Swaps in a nanobody against an Aha1-like domain

The target is the Activator of Hsp90 ATPase homologue 1/2-like C-terminal domain-containing protein from Candidatus Lokiarchaeota archaeon.

Target sequence: MPKIAGNIKIETNPEKIYNILTDGEQTVKWNPIVNEITVLEEHKYLLKSTIGDMTINKIESVKDVYIKWRMEQSDLHSMGYILEEKLPISKVELWVEFEDKKFKKQFKEAANLTLEGLKKYIDYIEAGGNILEYKKQ

Starting nanobody, numbered sequentially like the target: DVQLVESGGGLVQPGGSLRLSCAASESILLDYVMAWYRQGPGEQRELVAVILRNGKPYYADSVKGRFTISRDNAKNMVYLLMSNLRPEDTAVYYCNRLGDSPWGQGTQVTVSS

Predicted structure:
Amino acid sequence: MPKIAGNIKIETNPEKIYNILTDGEQTVKWNPIVNEITVLEEHKYLLKSTIGDMTINKIESVKDVYIKWRMEQSDLHSMGYILEEKLPISKVELWVEFEDKKFKKQFKEAANLTLEGLKKYIDYIEAGGNILEYKKQ
Amino acid sequence: DVQLVESGGGLVQPGGSLRLSCAASESILLDYVMAWYRQGPGEQRELVAVILRNGKPYYADSVKGRFTISRDNAKNMVYLLMSNLRPEDTAVYYCNRLGDSPWGQGTQVTVSS
């Protein structure tokens, strides 16, 4: 199964990043590729996104370290975030597994946009911004 | 592909100890966050322990205080020291990069009197 990964550095601790990432409903606020989100159950969501509609479900996590999502009704199979503290920053890796290798460039770009969106959101919060007023770009 | 080979499993009595080893075929373990998983009879595979690139460990609640994950980057090895073993720790144990697939054959740990 084809796999891609990207990473980014964010000036905050892994706990703050983990709390944002594990709140799937919050994703539409910060992730530029997500247009709509519908809560189906705890930890299970329907996403409308620039790379297709899908159901996502959190299937594995380690507090402040790791989250794995399973995707259904999509060429995307699974994705995971790995968080590592490298004072004064955290390194965030996003890996993605998918079915058809022809989507490799598209999914790599979406992963990078996701990571950049996450960093912009967290940088806004760290600068004292109000999340109720945040406008993703 | 990097090959990961688990070893050190066996039969042990409750309260006993074992050390599992994970040997990589290449020196790329330095670049990975590594993990131990286990799968008990009729159960789904579950994450047991994680070790970050800098050596910081994390554990599932069921094994905290009893298990210790470590890495020896010079030997390209990851270890799981299991102490105070219980029957519920009986499983096939797998080493892998955190969140990665496919899986190796694993090493069987059986805790029985």
């Amino acid at each position: 199964m084809p796999k891609i990964a990207g990473n980014i550095k964010i000036e905050t601790n892994p706990e703050k990043i983990y709390n944002i990432l594990t709140d799937g409903e919050q994703t539409v606020k910060w992730n530029p590729i997500v247009n709509e989100i519908t809560v189906l159950e705890e930890h299970k969501y329907l996403l409308k996104s620039t790379i297709g509609d899908m159901t996502i479900n959190k299937i594995e996590s380690v507090k402040d370290v790791y989250i794995k999502w399973r995707m259904e009704q999509s060429d995307l199979h699974s994705m995971g975030y790995i968080l590592e503290e490298k004072l004064p920053i955290s390194k965030v890796e996003l890996w993605v597994e998918f079915e058809d290798k022809k989507f490799k460039k598209q999914f790599k770009e979406a992963a990078n946009l996701t990571l950049e969106g996450l960093k912009k959101y967290i940088d806004y919060i760290e600068a004292g911004g109000n999340i109720l007023e945040y406008k993703k770009q | 592909d990097v090959q990961l080979v688990e070893s050190g499993g066996g039969l042990v009595q409750p309260g006993g100890s074992l050390r599992l080893s994970c040997a990589a075929s290449e020196s790329i373990l330095l670049d990975y966050v590594m993990a131990w998983y286990r799968q008990g009879p009729g159960e789904q595979r579950e994450l047991v322990a994680v070790i970050l690139r800098n050596g910081k460990p994390y554990y599932a609640d069921s094994v905290k205080g009893r298990f210790t994950i470590s890495r020896d980057n010079a030997k390209n090895m990851v270890y799981l020291l299991m102490s105070n073993l219980r029957p519920e720790d009986t499983a096939v144990y797998y080493c892998n990069r955190l969140g990665d697939s496919p899986w190796g054959q694993g090493t069987q740990v059986t805790v029985s009197s």

All structures and binding outcomes here are computed, not measured.

1. Suppose V50D+D100N is swapped into the nanobody. Would that be an upgrade for binding? No, a predicted downgrade. In the parent sequence, meaning the best design so far, Val50 in CDR2 grazes the target's Val62 and Val65, and Asp100 in CDR3 forms a salt bridge with target Lys3. The candidate has no reliable pose. Placing a charge beside two valines could be costly, as could losing the bridge.

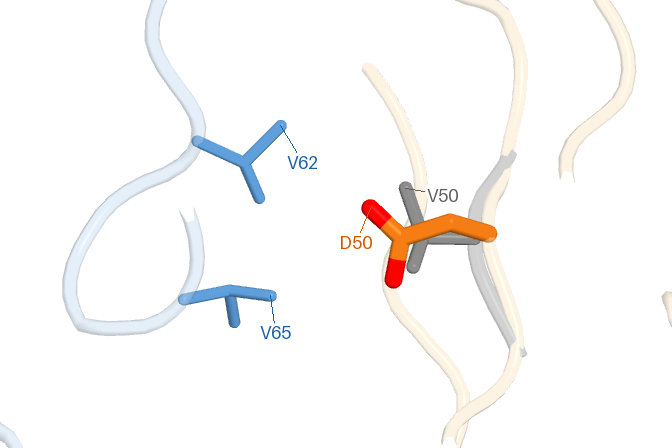
V50D laid onto the parent's pose by target Val62 and Val65, with the old side chain gray, the new one orange and target residues blue. The close-ups each come from a single predicted structure, whose polar contacts are dashed; the text goes by what most predictions agree on, which may be fewer bonds.

2. Would you expect V33L+Y58M+D100Q+S101A to loosen the binder's hold? Yes, the modelled hold loosens. In the parent sequence, Val33 rests on target Ile82 and Glu84, Tyr58 lies against target Val62 and Val65, Asp100 pairs with target Lys3, and Ser101 hydrogen-bonds to target Glu97. With all of these altered and no dependable pose, the blame cannot be assigned.

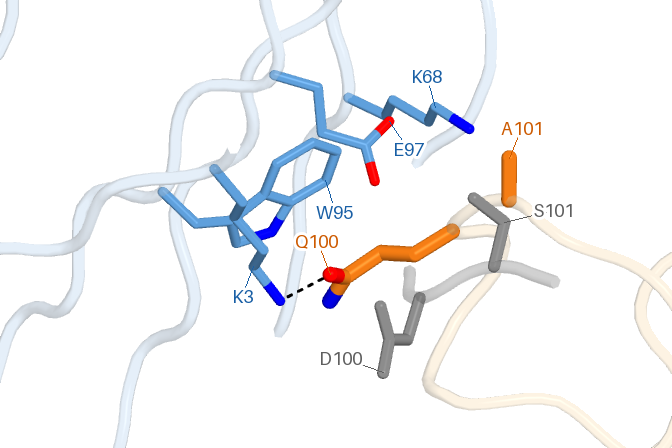
D100Q+S101A near target Lys3, Lys68, Trp95 and Glu97.

3. Does D100W represent an improvement in binding? No, predicted binding is neither better nor worse. The binder trades its salt bridge for tryptophan packing against target Lys3 and Trp95, and its Ser101 gains a backbone hydrogen bond to that lysine. The gains seem to balance the loss here, and Asp100 stays.

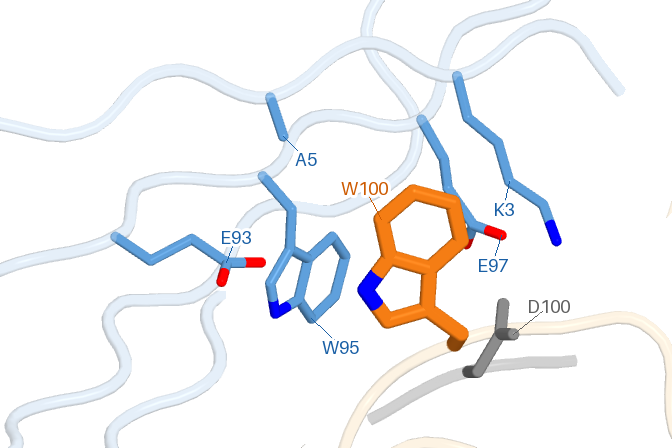
D100W beside target Lys3, Trp95 and Glu97.

4. What is the effect of L52F on predicted binding? Neutral. The binder's Leu52 leans on target Glu84. Phenylalanine keeps that contact and reaches target Val65, while binder Lys56 gains a salt bridge with target Glu85. The added contacts bring no clear benefit, so the parent sequence stands.

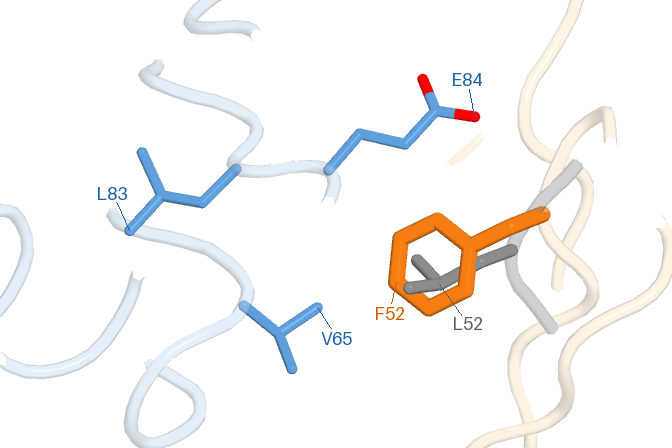
L52F with target Val65, Leu83 and Glu84.

5. Suppose the swaps are L52D+G99A. Is that an upgrade? No, a computed downgrade, with no trustworthy pose. Aspartate would put a negative charge where binder Leu52 meets the acidic target Glu84. Alanine adds a methyl group where binder Gly99 skims target Lys3, Tyr66, Lys68 and Trp95. Repulsion, crowding or both may be responsible.

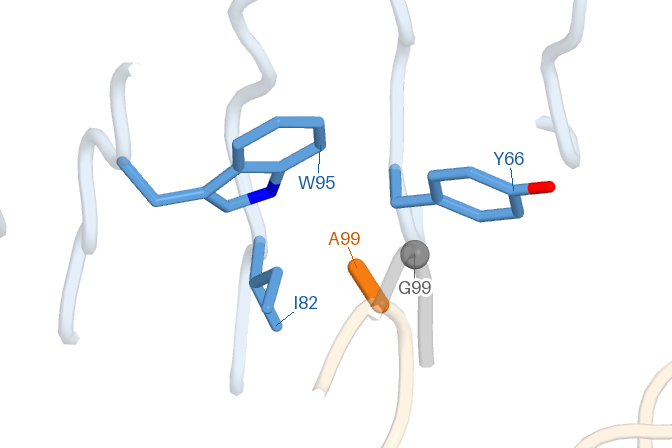
G99A near target Tyr66, Ile82 and Trp95.

6. Would you expect I28S+V50F to loosen the hold? No, it is predicted to tighten. Where the binder's Val50 hardly reaches target Val62 and Val65, Phe50 packs against both, although binder Tyr58 loses target Val62 and binder Ser101 loses its hydrogen bond to target Glu97. Binder position 28 has no stable contact either way, so better coverage of the hydrophobic patch is a plausible explanation, though neither swap is tested alone. Both enter the parent sequence.

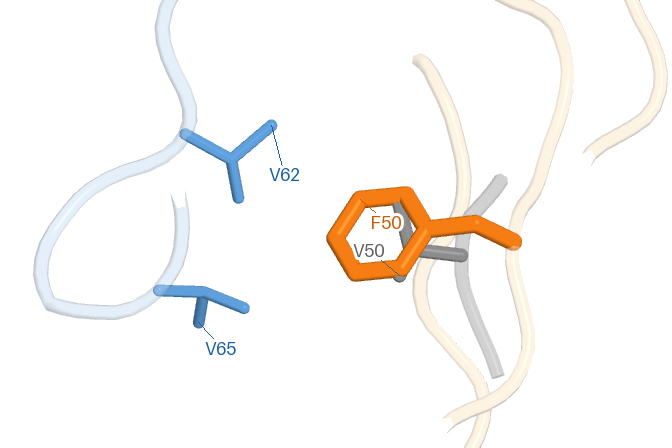
V50F beside target Val62 and Val65.

7. Does the V33N+F50L+R53N+L98F candidate improve binding? No, it is a large predicted regression, without a credible pose. The binder gives up Arg53, which forms salt bridges with target Glu84 and Glu93. Its hydrophobic contacts change too: Val33 on target Ile82 turns polar, Phe50 on the target valines shrinks, and Leu98 on target Tyr66 and Ile82 grows. Any of these could contribute.

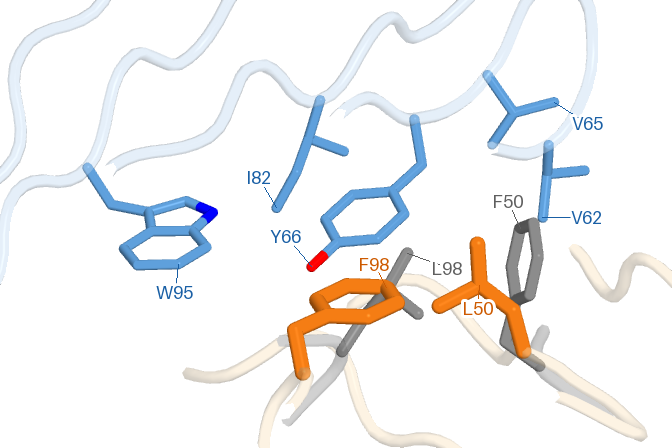
F50L+L98F among target Val62, Val65, Tyr66, Ile82 and Trp95.

8. What is the effect of L52N+R53D+Y58M+G99Y? Strongly negative in the prediction, with no settled pose. Reversing the charge of binder Arg53 would face an acid toward target Glu84 and Glu93. Tyrosine may not fit at binder Gly99, whose backbone now hydrogen-bonds to target Lys68. The other swaps alter packing on target Glu84 and Val65, so the causes remain entangled.

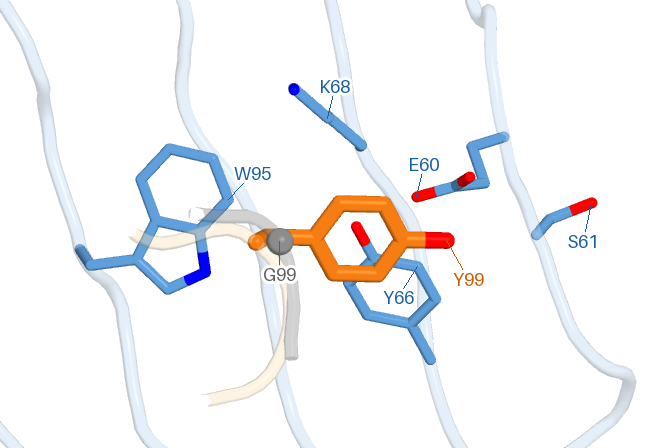
G99Y laid onto the parent's pose near target Glu60, Tyr66, Lys68 and Trp95.

9. Suppose V33I+R97Q goes in. Would that be an upgrade? No, a predicted downgrade. Binder Ile33 sits on target Ile82 just as valine does, and binder Gln97 removes a positive charge near target Lys3, which it only brushes. These contacts look harmless and do not explain the result.

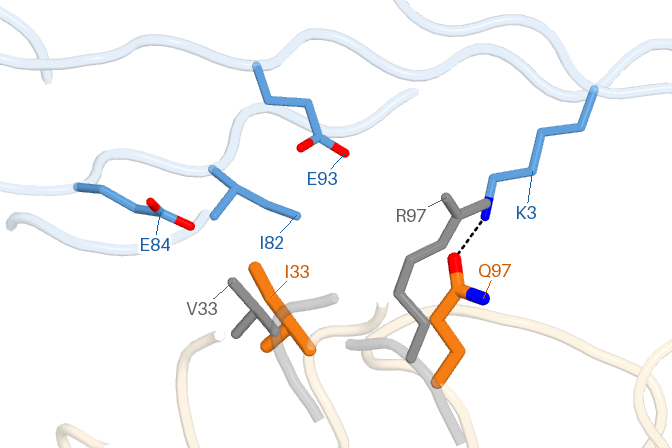
V33I+R97Q with target Lys3, Ile82, Glu84 and Glu93.

10. Would you expect D100W to loosen the hold of the current parent sequence? No, the computed hold tightens greatly. Trp100 again trades the salt bridge for packing on target Lys3 and Trp95. This time binder Ser101 gains backbone and side-chain hydrogen bonds to target Glu97, and binder Arg97 no longer sits near Lys3. Removing an acid from the vicinity of Glu97 may help the loop settle. The same swap is neutral in candidate 3, so its value appears to depend on I28S+V50F. Trp100 is carried forward.

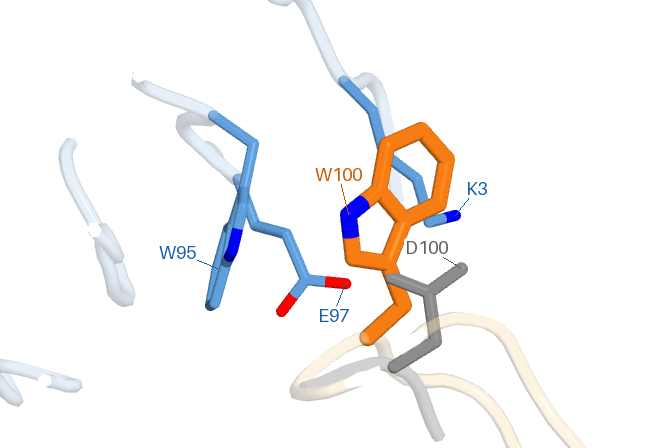
D100W with target Lys3, Trp95 and Glu97.

11. Is G99P+W100G an improvement? No, a large modelled regression. Binder Pro99 touches target Trp95, but the backbone hydrogen bond to target Lys68 disappears, as does the packing of binder Trp100. Farther away, binder Tyr37 loses target Glu60, and binder Arg97 loses a salt bridge with target Glu93. Such scattered losses suggest that a reshaped CDR3 shifts the whole nanobody.

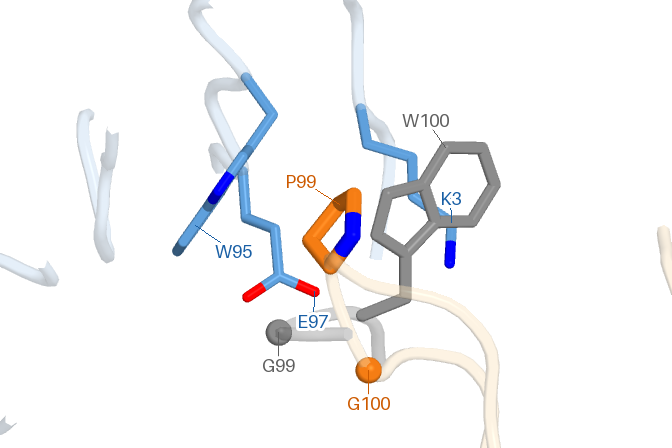
G99P+W100G by target Lys3, Trp95 and Glu97, with the old binder laid onto the new pose.

12. What does L30F+M34V+L52M+S101E do for predicted binding? Helps. Binder Met52 spans target Val65 and Glu84. Binder Glu101 keeps the backbone hydrogen bonds to target Lys3 and Glu97 and adds a salt bridge with target Lys68. These gains may outweigh placing an acid near Glu97 and losing both the serine's side-chain hydrogen bond and binder Arg53's backbone bond to Glu84. Binder positions 30 and 34 make no lasting contact, though indirect effects are possible. All four swaps join the parent sequence.

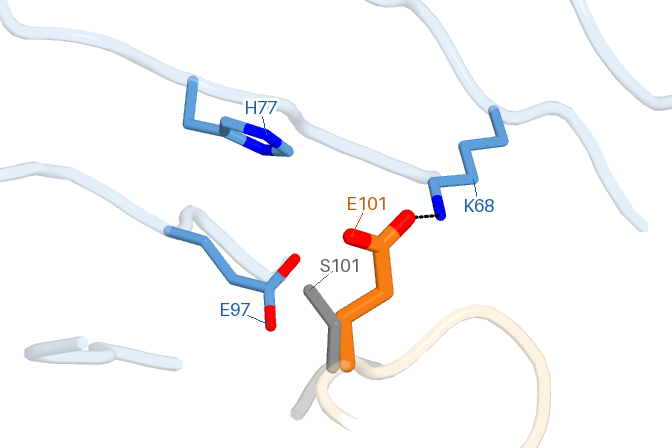
S101E near target Lys68, His77 and Glu97.

13. Suppose the candidate carries V33E+F50R+Y58F+G99T. Would that be an upgrade? No, a steep predicted downgrade, and no convincing pose emerges. Charges replace the binder's Val33 and Phe50, which cover target Ile82, Val62 and Val65, and burying charge against hydrocarbon is usually expensive. A branched side chain at binder Gly99, or the loss of its Tyr58 hydroxyl, could add to the cost.

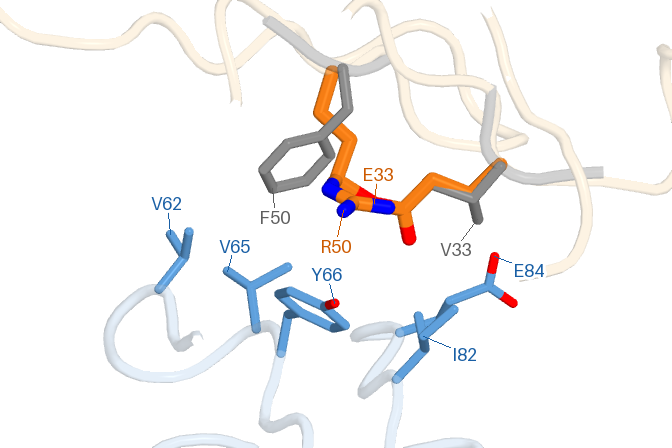
V33E+F50R laid onto the parent's pose by target Val62, Val65, Ile82 and Glu84.

14. Would you expect L98D to loosen the hold? Yes, it is predicted to loosen sharply, leaving no reliable pose. Binder Leu98 nestles against target Tyr66 and Ile82. Aspartate has a similar branched shape, but it would have to shed water to sit there, which probably explains the loss. As a lone swap, it singles out this position as important.

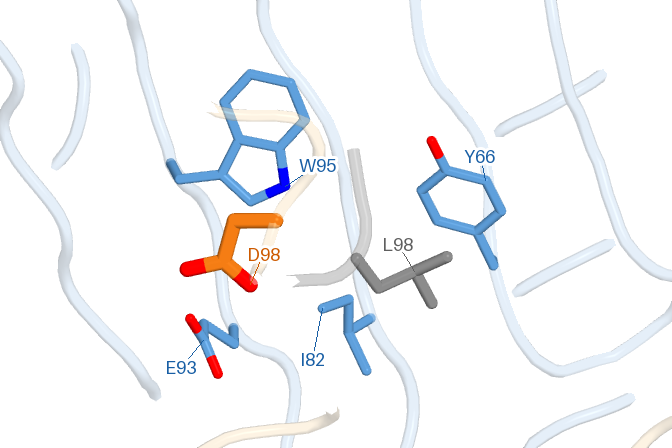
L98D laid onto the parent's pose among target Tyr66, Ile82, Glu93 and Trp95.

15. Does E101N represent an improvement? No, computed binding is about the same. Binder Asn101 loses the salt bridge with target Lys68 but replaces the like-charge approach to target Glu97 with a hydrogen bond. The backbone bonds to target Lys3 and Glu97 persist, so the side chains appear to offer an even trade. Glu101 stays.

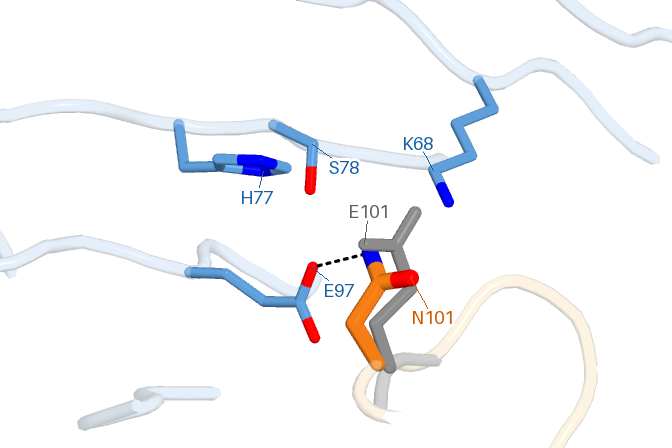
E101N beside target Lys68, His77, Ser78 and Glu97.

16. What is the effect of F50Y+R53Y+Y58F+P102A? Strongly negative for predicted binding, with no dependable pose. Tyrosine cannot replace the salt bridges from binder Arg53 to target Glu84 and Glu93, and binder Tyr50 brings a hydroxyl toward the target valines. The binder also loses its Tyr58 hydroxyl and the rigidity of Pro102, which grazes target Lys3. No single cause can be separated out.

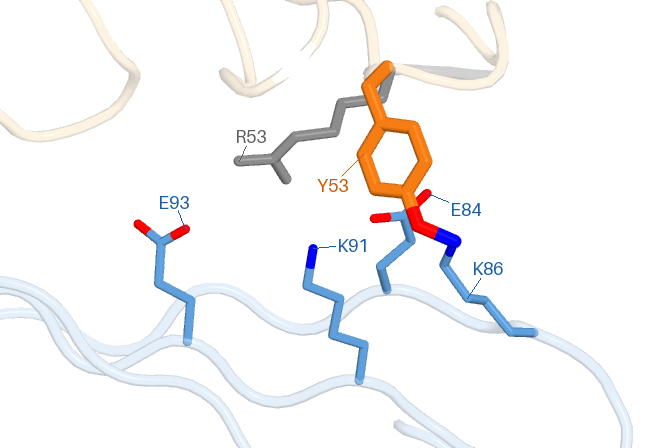
R53Y among target Glu84, Lys86, Lys91 and Glu93.

17. Suppose W100G is swapped in alone. Would that be an upgrade? No, the prediction is more of a wash. Packing on target Lys3 and Trp95 by binder Trp100 disappears, but binder Arg97 now lies against target Lys3 and Glu97, perhaps compensating. This hints that candidate 10 benefits partly from losing aspartate, and that proline is the main problem in candidate 11, although their parent sequences differ. Trp100 stays.

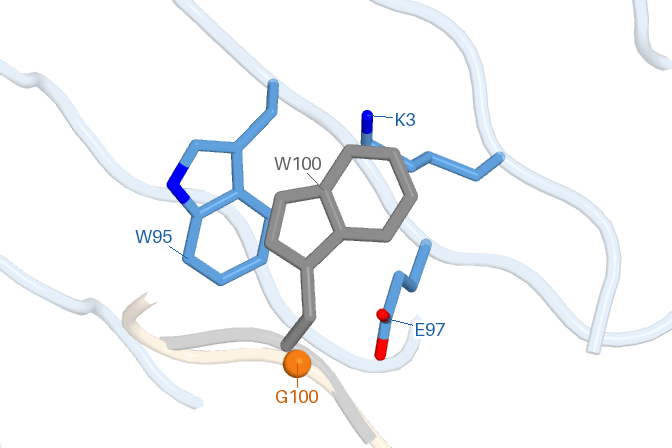
W100G near target Lys3, Trp95 and Glu97.

The best design is candidate 12, which carries I28S+L30F+M34V+V50F+L52M+D100W+S101E. It has a confidently modelled interface and is predicted to bind far better than the starting nanobody.

Final sequence: DVQLVESGGGLVQPGGSLRLSCAASESSLFDYVVAWYRQGPGEQRELVAFIMRNGKPYYADSVKGRFTISRDNAKNMVYLLMSNLRPEDTAVYYCNRLGWEPWGQGTQVTVSS

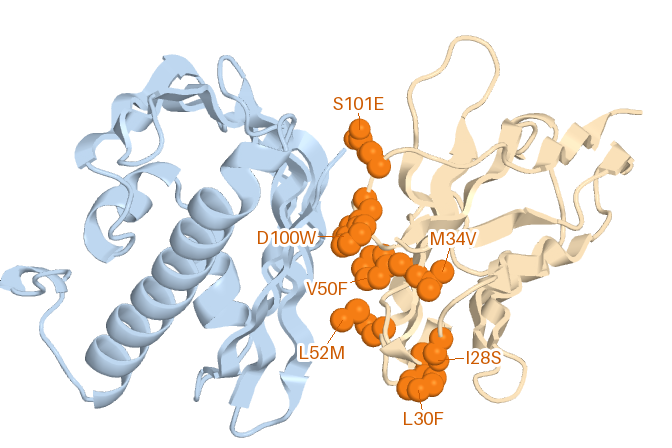
The whole final complex, with the target pale blue, the binder pale orange and side chains that differ from the start as orange spheres.

The predictions favor a binder that covers the hydrophobic residues on the target's strands: Leu98 on target Tyr66 and Ile82, Val33 on target Ile82, and Phe50 on target Val62 and Val65, flanked by Met52 and Tyr58. Around this patch they favor polar partners, with binder Arg53 between target Glu84 and Glu93 and binder Tyr37 hydrogen-bonded to target Glu60.

In the binder's CDR3, they favor glycine at 99 and backbone hydrogen bonds from 101, where glutamate and asparagine serve about equally. Tryptophan at 100 beats aspartate once I28S+V50F is present, though glycine does about as well in the final design. They disfavor an acid at binder position 98 most clearly. On the weaker evidence of combined swaps, they also disfavor charges at 33 and 50, an acid at 52, losing Arg53, and bulk or proline at 99.